The target is the thiamine biosynthesis protein ThiS from Actinomycetota.

Target sequence: MNITLNNQSVTTTATTLSALVENTLGQLPDAGVAVAVDGEVVPRSQWDRPLADGQHIDILTAVQGG

Starting nanobody, numbered sequentially along the chain: DVQLVESGGGSVQAGGSLRLSCAASGKTSSIKIMGWFRQAPGKEREGVAAGTRDGALAYYADSVKGRFTVSLDNAENTVYLQMNSLKPEDTALYYCAAATPYYGYNLKPESYDYWGQGTQVTVSS

Predicted complex (target, then binder):
């Protein structure tokens, strides 16, 4: 599956948004992460949704103390 | 510590192919991502491609998407870069890099802890 992740071309084996987030960050975080799909914010409760080929995903992490 | 040794560079005509290899040695168990960067004369070092060791993600610069493929062989602690349809603008010194994962973008040089000495790729027209 091919997607755009944070404006980078990415090939992923993930099939859900939650799997993509975990693959990207090394763990599935409890807080401090915002996710958008094709420009629309997706709340954490909806991260089990399927990914589709060609989607534009943004994963933004909060920077604490820095 | 970790040492990275690149190989496979050389000269090739435009439209040709090369395959780069980078072998990691030392305390490699903490490395979660390996990747390739390049620097042409007078330019900043830029990210080319990177892959997670679990094979879950591969990142590509837009300029190489569809032409280059990154792959990892965990048994050999080796990352490969298959470069097809090479162009003169691909001419650069290619560096292997490795890191533990952290949150953020993975084609940024500041994300990487370990660096090789580079292998030259020259593409003539």
């Amino acid at each position: 599956m091919n997607i755009t992740l944070n404006n980078q071309s990415v090939t992923t084996t993930a099939t859900t948004l939650s799997a993509l987030v975990e693959n990207t960050l090394g763990q599935l975080p409890d807080a401090g992460v915002a996710v958008a799909v094709d420009g629309e914010v997706v709340p954490r409760s909806q991260w089990d949704r399927p990914l589709a080929d060609g989607q534009h995903i943004d994963i933004l992490t909060a920077v604490q103390g820095g | 510590d970790v040492q990275l040794v690149e190989s496979g560079g050389g000269s090739v005509q435009a439209g040709g192919s090369l395959r780069l290899s980078c072998a990691a040695s030392g305390k490699t168990s903490s490395i979660k991502i390996m990747g390739w960067f390049r620097q042409a004369p007078g330019k900043e070092r830029e990210g080319v491609a990177a892959g997670t060791r679990d094979g879950a993600l591969a990142y590509y610069a837009d300029s190489v998407k569809g032409r280059f493929t990154v792959s990892l062989d965990n048994a050999e602690n080796t990352v490969y870069l298959q470069m097809n349809s090479l162009k003169p603008e691909d001419t650069a010194l290619y560096y292997c890099a490795a890191a533990t994962p952290y949150y953020g973008y993975n084609l940024k040089p500041e994300s990487y802890d370990y660096w090789g000495q580079g292998t030259q790729v020259t593409v003539s027209s």

Every structure and binding effect described here is a computational prediction, not a measurement.

The first trial, G55L+Y59R, is expected to hurt. Both positions are in the nanobody's CDR2, where G55 only grazes the target's T13 and Y59 rests against the target's L5, Q8 and V10. The variant has no reliable pose, so its contacts are unknown. A charged arginine may suit that partly greasy patch poorly, or leucine may restrict a loop that needs glycine's flexibility. The starting sequence remains the working design.

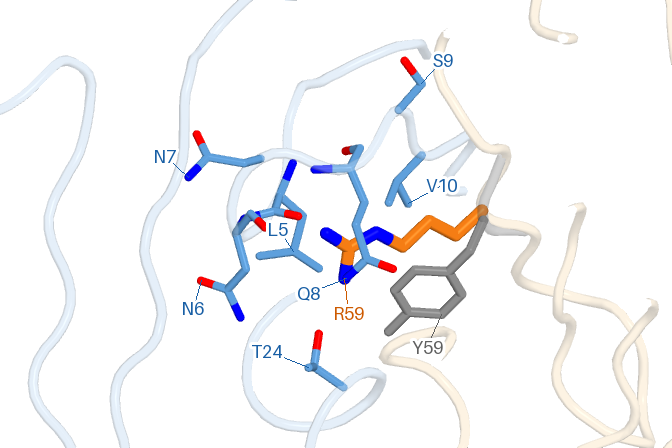
Y59R laid onto the earlier design's pose near the target's L5, Q8 and V10, with the old side chain gray, the new one orange and target residues blue. Here and below, any dashes link polar atoms that lie close in one sampled model; the discussion ignores those that don't recur across predictions.

With Y59W+L107D, predicted binding is weaker, and again the complex cannot be modelled with confidence. Tryptophan keeps an aromatic ring at position 59 but needs more room. In CDR3, L107 lies against the target's Q8 and makes a backbone hydrogen bond to it, and a short, charged aspartate is an unlikely substitute for that packing. Either change could be responsible, and neither is kept.

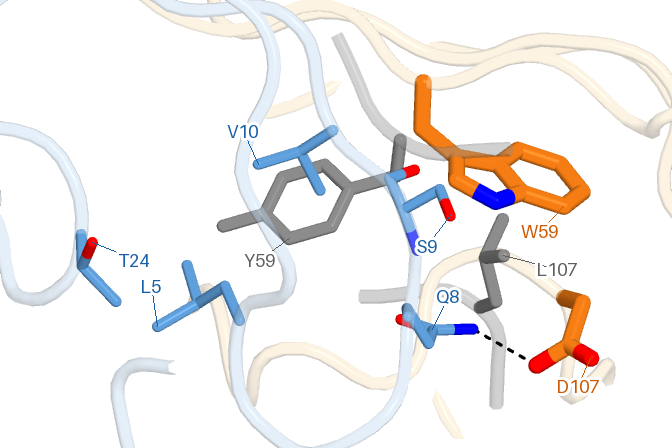
Y59W+L107D beside the target's L5, Q8, S9 and V10.

Next comes L57Q+A58L, and the modelled interface improves. In CDR2, L57 packs against the target's T12, N23 and T24. Glutamine still touches T12 and N23, reaches V10 and forms hydrogen bonds with T12 and T24, so its amide appears to make use of polar groups that leucine can only cover. Position 58 keeps its backbone pairing with the target's T11.

Some contacts are lost: the binder's A56 gives up its hydrogen bond to T12 and its packing on N23, and Y59 leaves the target's L5. Both changes enter the working design.

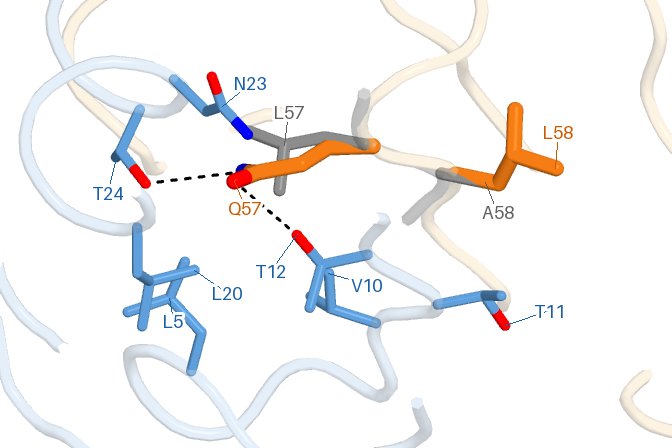
L57Q+A58L with the target's V10, T11, T12, N23 and T24.

L58F+Y59S is expected to be a weaker binder than this new working design. Phenylalanine preserves the backbone bond to the target's T11. The visible loss is at position 59, where tyrosine lies against the target's V10 and serine merely brushes S9 and V10. Serine is probably too small to cover the valine, although phenylalanine may share the blame.

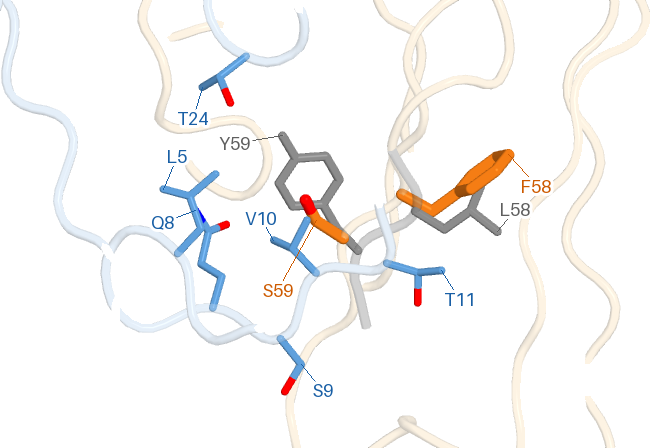
L58F+Y59S along the target's S9, V10 and T11.

Q57I+Y105L is predicted to be severely damaging and yields no dependable pose. Isoleucine cannot make the side-chain hydrogen bonds that Q57 forms with the target's T12 and T24, and it is branched close to the backbone. In CDR3, leucine replaces a ring that rests on the target's N6. With both contacts altered together, the damage cannot be assigned to one.

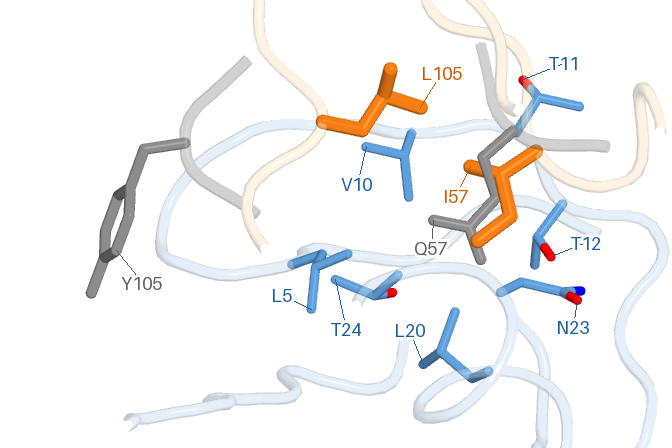
Q57I+Y105L, with the target's V10, T12, N23 and T24 among the residues drawn.

The modelled interface deteriorates with A56L+N106I. In CDR2, leucine keeps alanine's backbone pairing with the target's T13 and adds packing against T13 and N23. In CDR3, isoleucine keeps asparagine's backbone hydrogen bond to the target's Q8. The binder's Y59 even regains the target's L5. These contacts do not explain the decline, a reminder that touching more of the target need not make a better design.

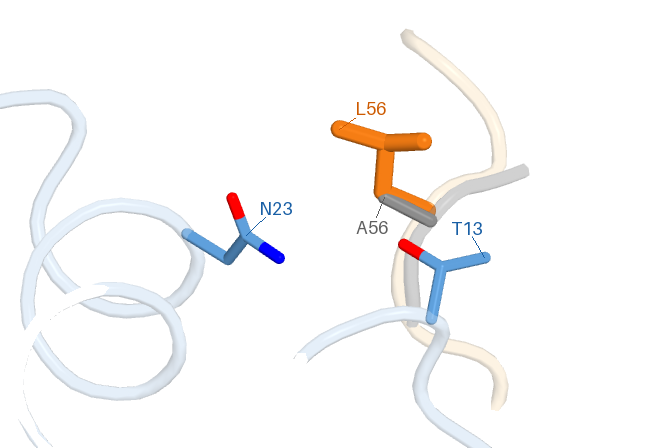
A56L next to the target's T13 and N23.

Q57T+Y102V gives much weaker predicted binding, with no trustworthy placement of the nanobody. Threonine is polar, but probably too short to span the target's T12 and T24 as glutamine does. Y102, in CDR3, lies against T24 and L25 of the target's helix, and valine offers far less surface for that job. Both shortenings are plausible causes.

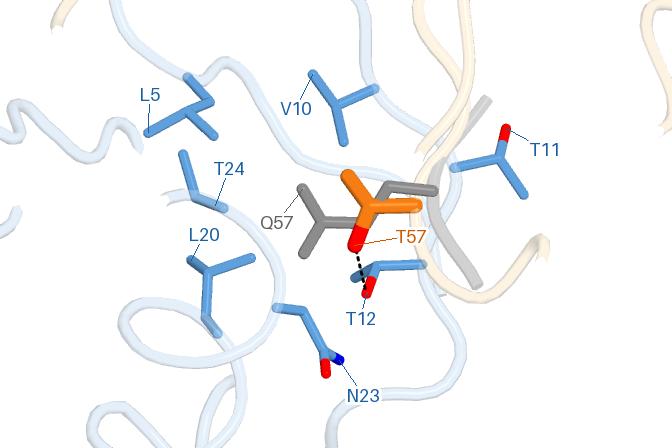
Q57T among the target's V10, T12, N23 and T24.

A56G+L58M is expected to hurt. Glycine retains the pairing with the target's T13 and shows further backbone hydrogen bonding to T12 and T13, while methionine holds the backbone bond to T11. No lost contact accounts for the result. One possibility is that glycine makes CDR2 more flexible, and so more costly to fix in its bound shape.

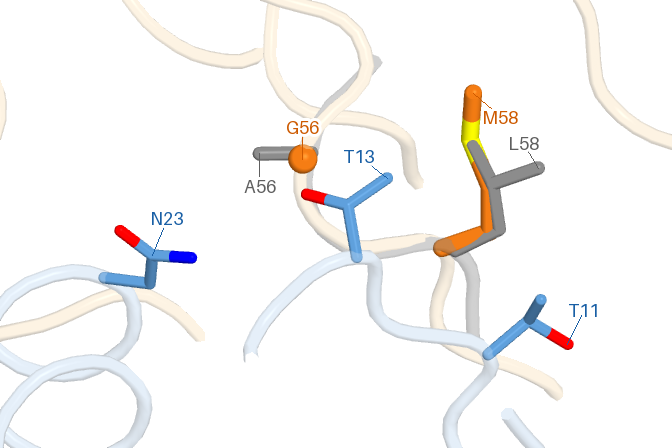
A56G+L58M near the target's T11, T13 and N23.

The single change Q57L weakens predicted binding. Leucine returns to its original packing against the target's T12, N23 and T24, giving up glutamine's hydrogen bonds and its reach to V10. The binder's A56 recovers its bond to T12 and Y59 its contact with the target's L5, but these evidently do not compensate. Because L58 stays in place, this trial isolates a benefit of glutamine in the current design, plausibly from its bonds to the threonines.

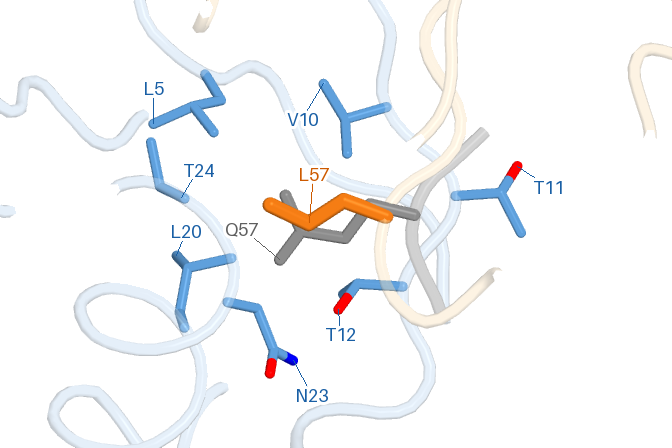
Q57L facing the target's V10, T12, N23 and T24.

L58I+Y102L is predicted to be tolerated, with about the same outcome as the working design. Isoleucine maintains the backbone bond to the target's T11. Leucine at 102 loses the target's T24 but stays on L25, a natural hydrophobic partner, and the binder's A56 regains its contacts with T12 and N23. A ring at 102 therefore seems dispensable in this combination. With no clear gain, the pair is left behind.

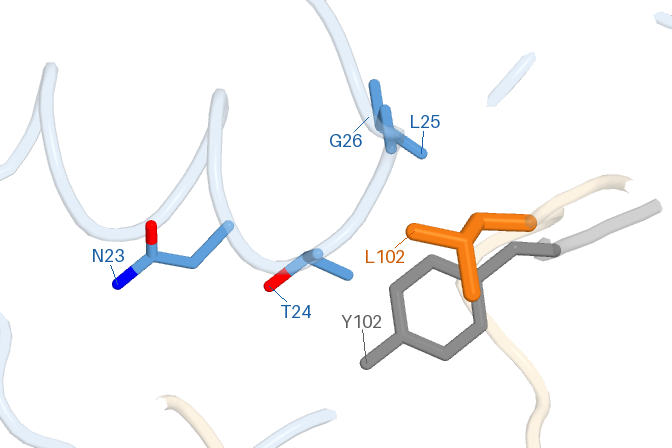
Y102L beside the target's T24, L25 and G26.

Y59N, on its own, is expected to be a far weaker binder. The tyrosine packs against the target's V10, whereas the asparagine variant has no confident placement at all. A small amide is a poor stand-in for a broad ring over a hydrophobic side chain. This time the loss belongs to position 59 alone.

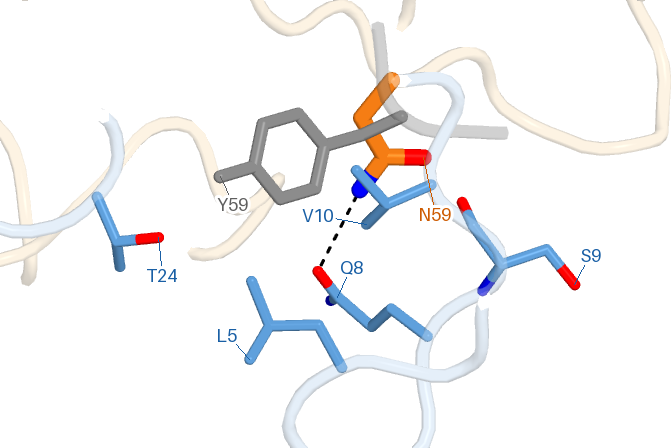
Y59N near the target's L5, Q8, S9 and V10.

With Y59D, the modelled interface deteriorates sharply, and the pose is again uncertain. Aspartate removes the same ring and would put a charge near the target's V10, where shedding water is costly. Since neutral asparagine also fares very badly, charge is unlikely to be the whole explanation. Size is not the whole story either, as the earlier serine variant keeps its pose.

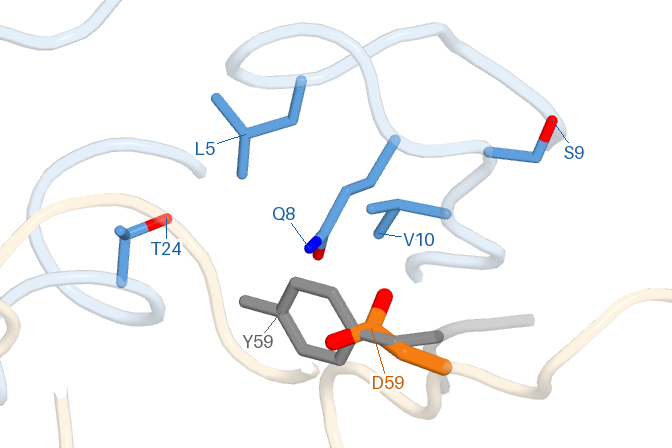
Y59D near the target's L5, Q8, S9 and V10.

Q57A is predicted to be highly damaging, leaving no reliable model of the complex. A methyl group can neither hydrogen-bond to the target's T12 and T24 nor fill the space between V10, T12 and N23. Leucine at this position costs less, which suggests that filling the space matters as well as making the bonds.

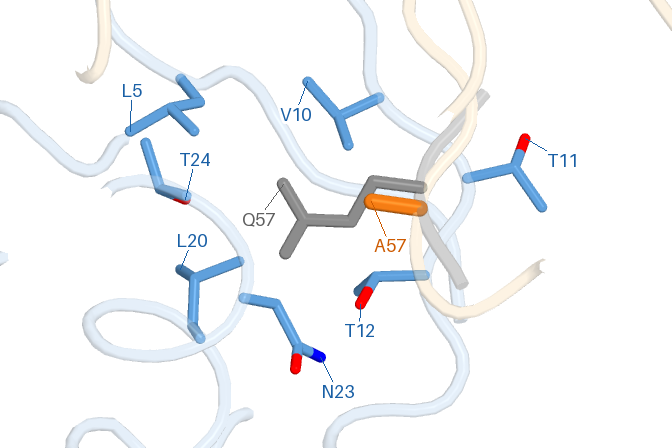
Q57A with the target's V10, T12, N23 and T24.

Predicted binding is weaker for L58F+Y105K. Phenylalanine keeps the backbone bond to the target's T11 and now also leans on that residue. Lysine at 105 finds no lasting partner, whereas tyrosine rests on the target's N6. The lost ring contact is a reasonable suspect, but both trials containing L58F have fallen short, so phenylalanine cannot be cleared.

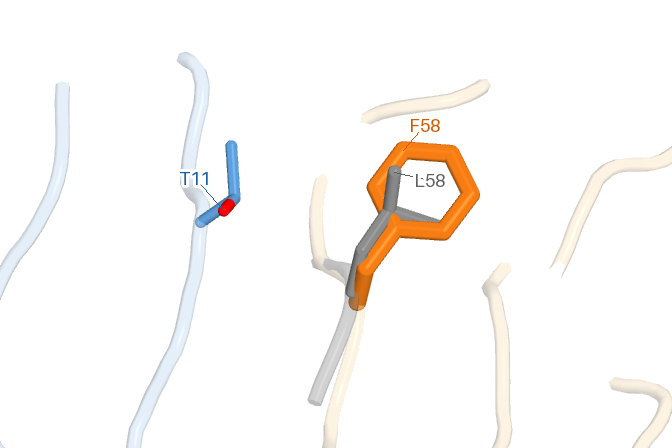
L58F beside the target's T11.

Y103S makes predicted binding much stronger. This CDR3 tyrosine has no consistent contact with the target, and the serine only just reaches the target's T24, so direct contacts do not explain a gain this large. Removing a bulky ring may relieve crowding or let the loop settle more readily into its bound shape. S103 joins Q57 and L58 in the working design.

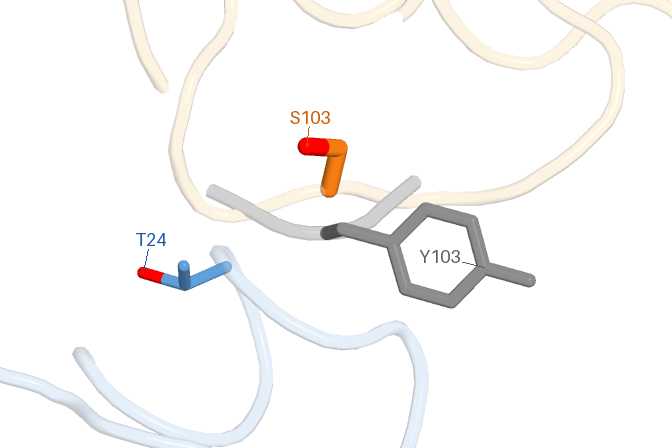
Y103S near the target's T24.

L58E+G104T is expected to help. Glutamate preserves the backbone pairing with the target's T11, like every residue tried at 58. In CDR3, threonine keeps glycine's backbone hydrogen bonds to the target's N6 and Q8 and adds packing against the target's T24 and I59. The binder's A56 also regains contact with N23. A small side chain filling unused space is an attractive explanation, though glutamate may contribute too. Both changes are carried forward.

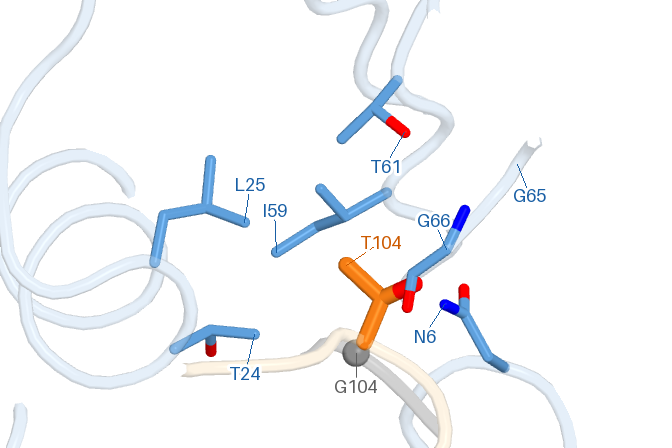
G104T with the target's N6, T24, L25 and I59.

Q57L+T104I leaves predicted binding essentially unchanged. Leucine again trades glutamine's hydrogen bonds for packing on the target's T12, N23 and T24. Isoleucine at 104 packs against the target's N6, L25 and I59 and keeps the backbone bond to Q8, but loses the bond to N6 and the contact with T24. Elsewhere in the binder, Y105 gains a hydrogen bond to N6, A56 swaps a bond to T13 for one to T12, and L107 loses its bond to Q8.

Since Q57L alone hurts in an earlier design, isoleucine may be offsetting it, but the backgrounds differ and T104I is not tried alone. The working design stays as it is.

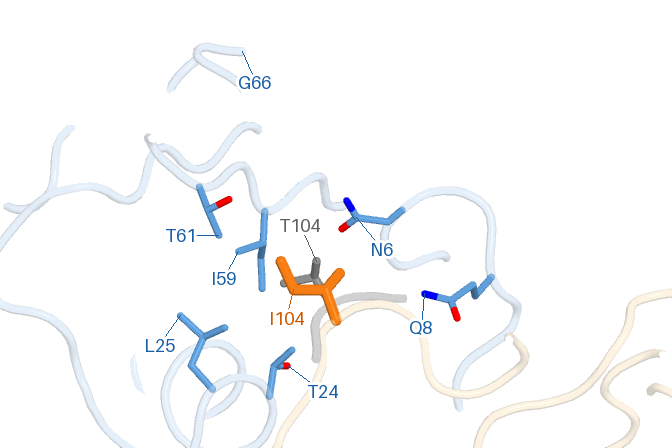
T104I among the target's N6, Q8, T24, L25 and I59.

The best design overall carries L57Q+A58E+Y103S+G104T relative to the start. Its modelled interface is confident, and it is expected to be a much stronger binder than the starting nanobody.

Final sequence: DVQLVESGGGSVQAGGSLRLSCAASGKTSSIKIMGWFRQAPGKEREGVAAGTRDGAQEYYADSVKGRFTVSLDNAENTVYLQMNSLKPEDTALYYCAAATPYSTYNLKPESYDYWGQGTQVTVSS

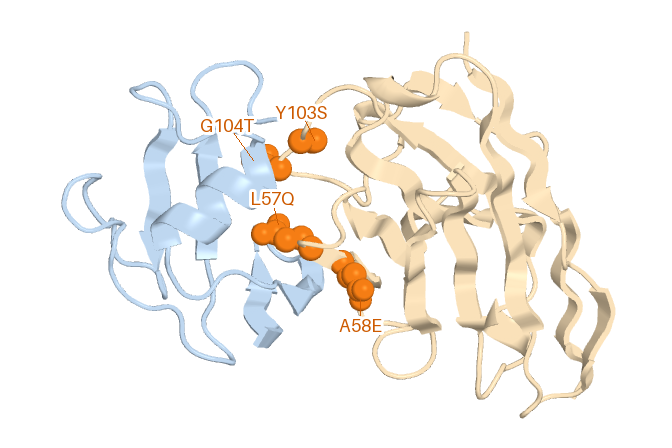
The whole final complex, with the target pale blue, the binder pale orange and the side chains that differ from the start as orange spheres.

The predictions favor a binder that runs its backbone along the target's strand and the adjoining loop. Binder positions 56, 58 and 60 pair with the target's T13, T11 and S9, and framework residues D62 and K65 also meet S9. Position 58 keeps its pairing with many side chains, though the variants with phenylalanine or methionine fall short. Alanine remains the choice at 56.

The clearest side-chain preferences are at 57 and 59. Position 57 favors glutamine, long enough to fill the space by the target's V10 and N23 and polar enough to bond with T12 and T24. Leucine is a fallback, while alanine and, in paired changes, threonine and isoleucine fare very poorly. Position 59 favors tyrosine over the target's V10, and small polar or acidic replacements are best avoided.

In CDR3, the backbone at 104, 106 and 107 holds the target's Q8. The predictions favor tyrosine, or possibly leucine, at 102 against the target's L25, and serine rather than a bulky tyrosine at 103. With less certainty, because these changes come in pairs, they favor threonine or perhaps isoleucine at 104 against the target's I59, and a tyrosine kept at 105 beside the target's N6.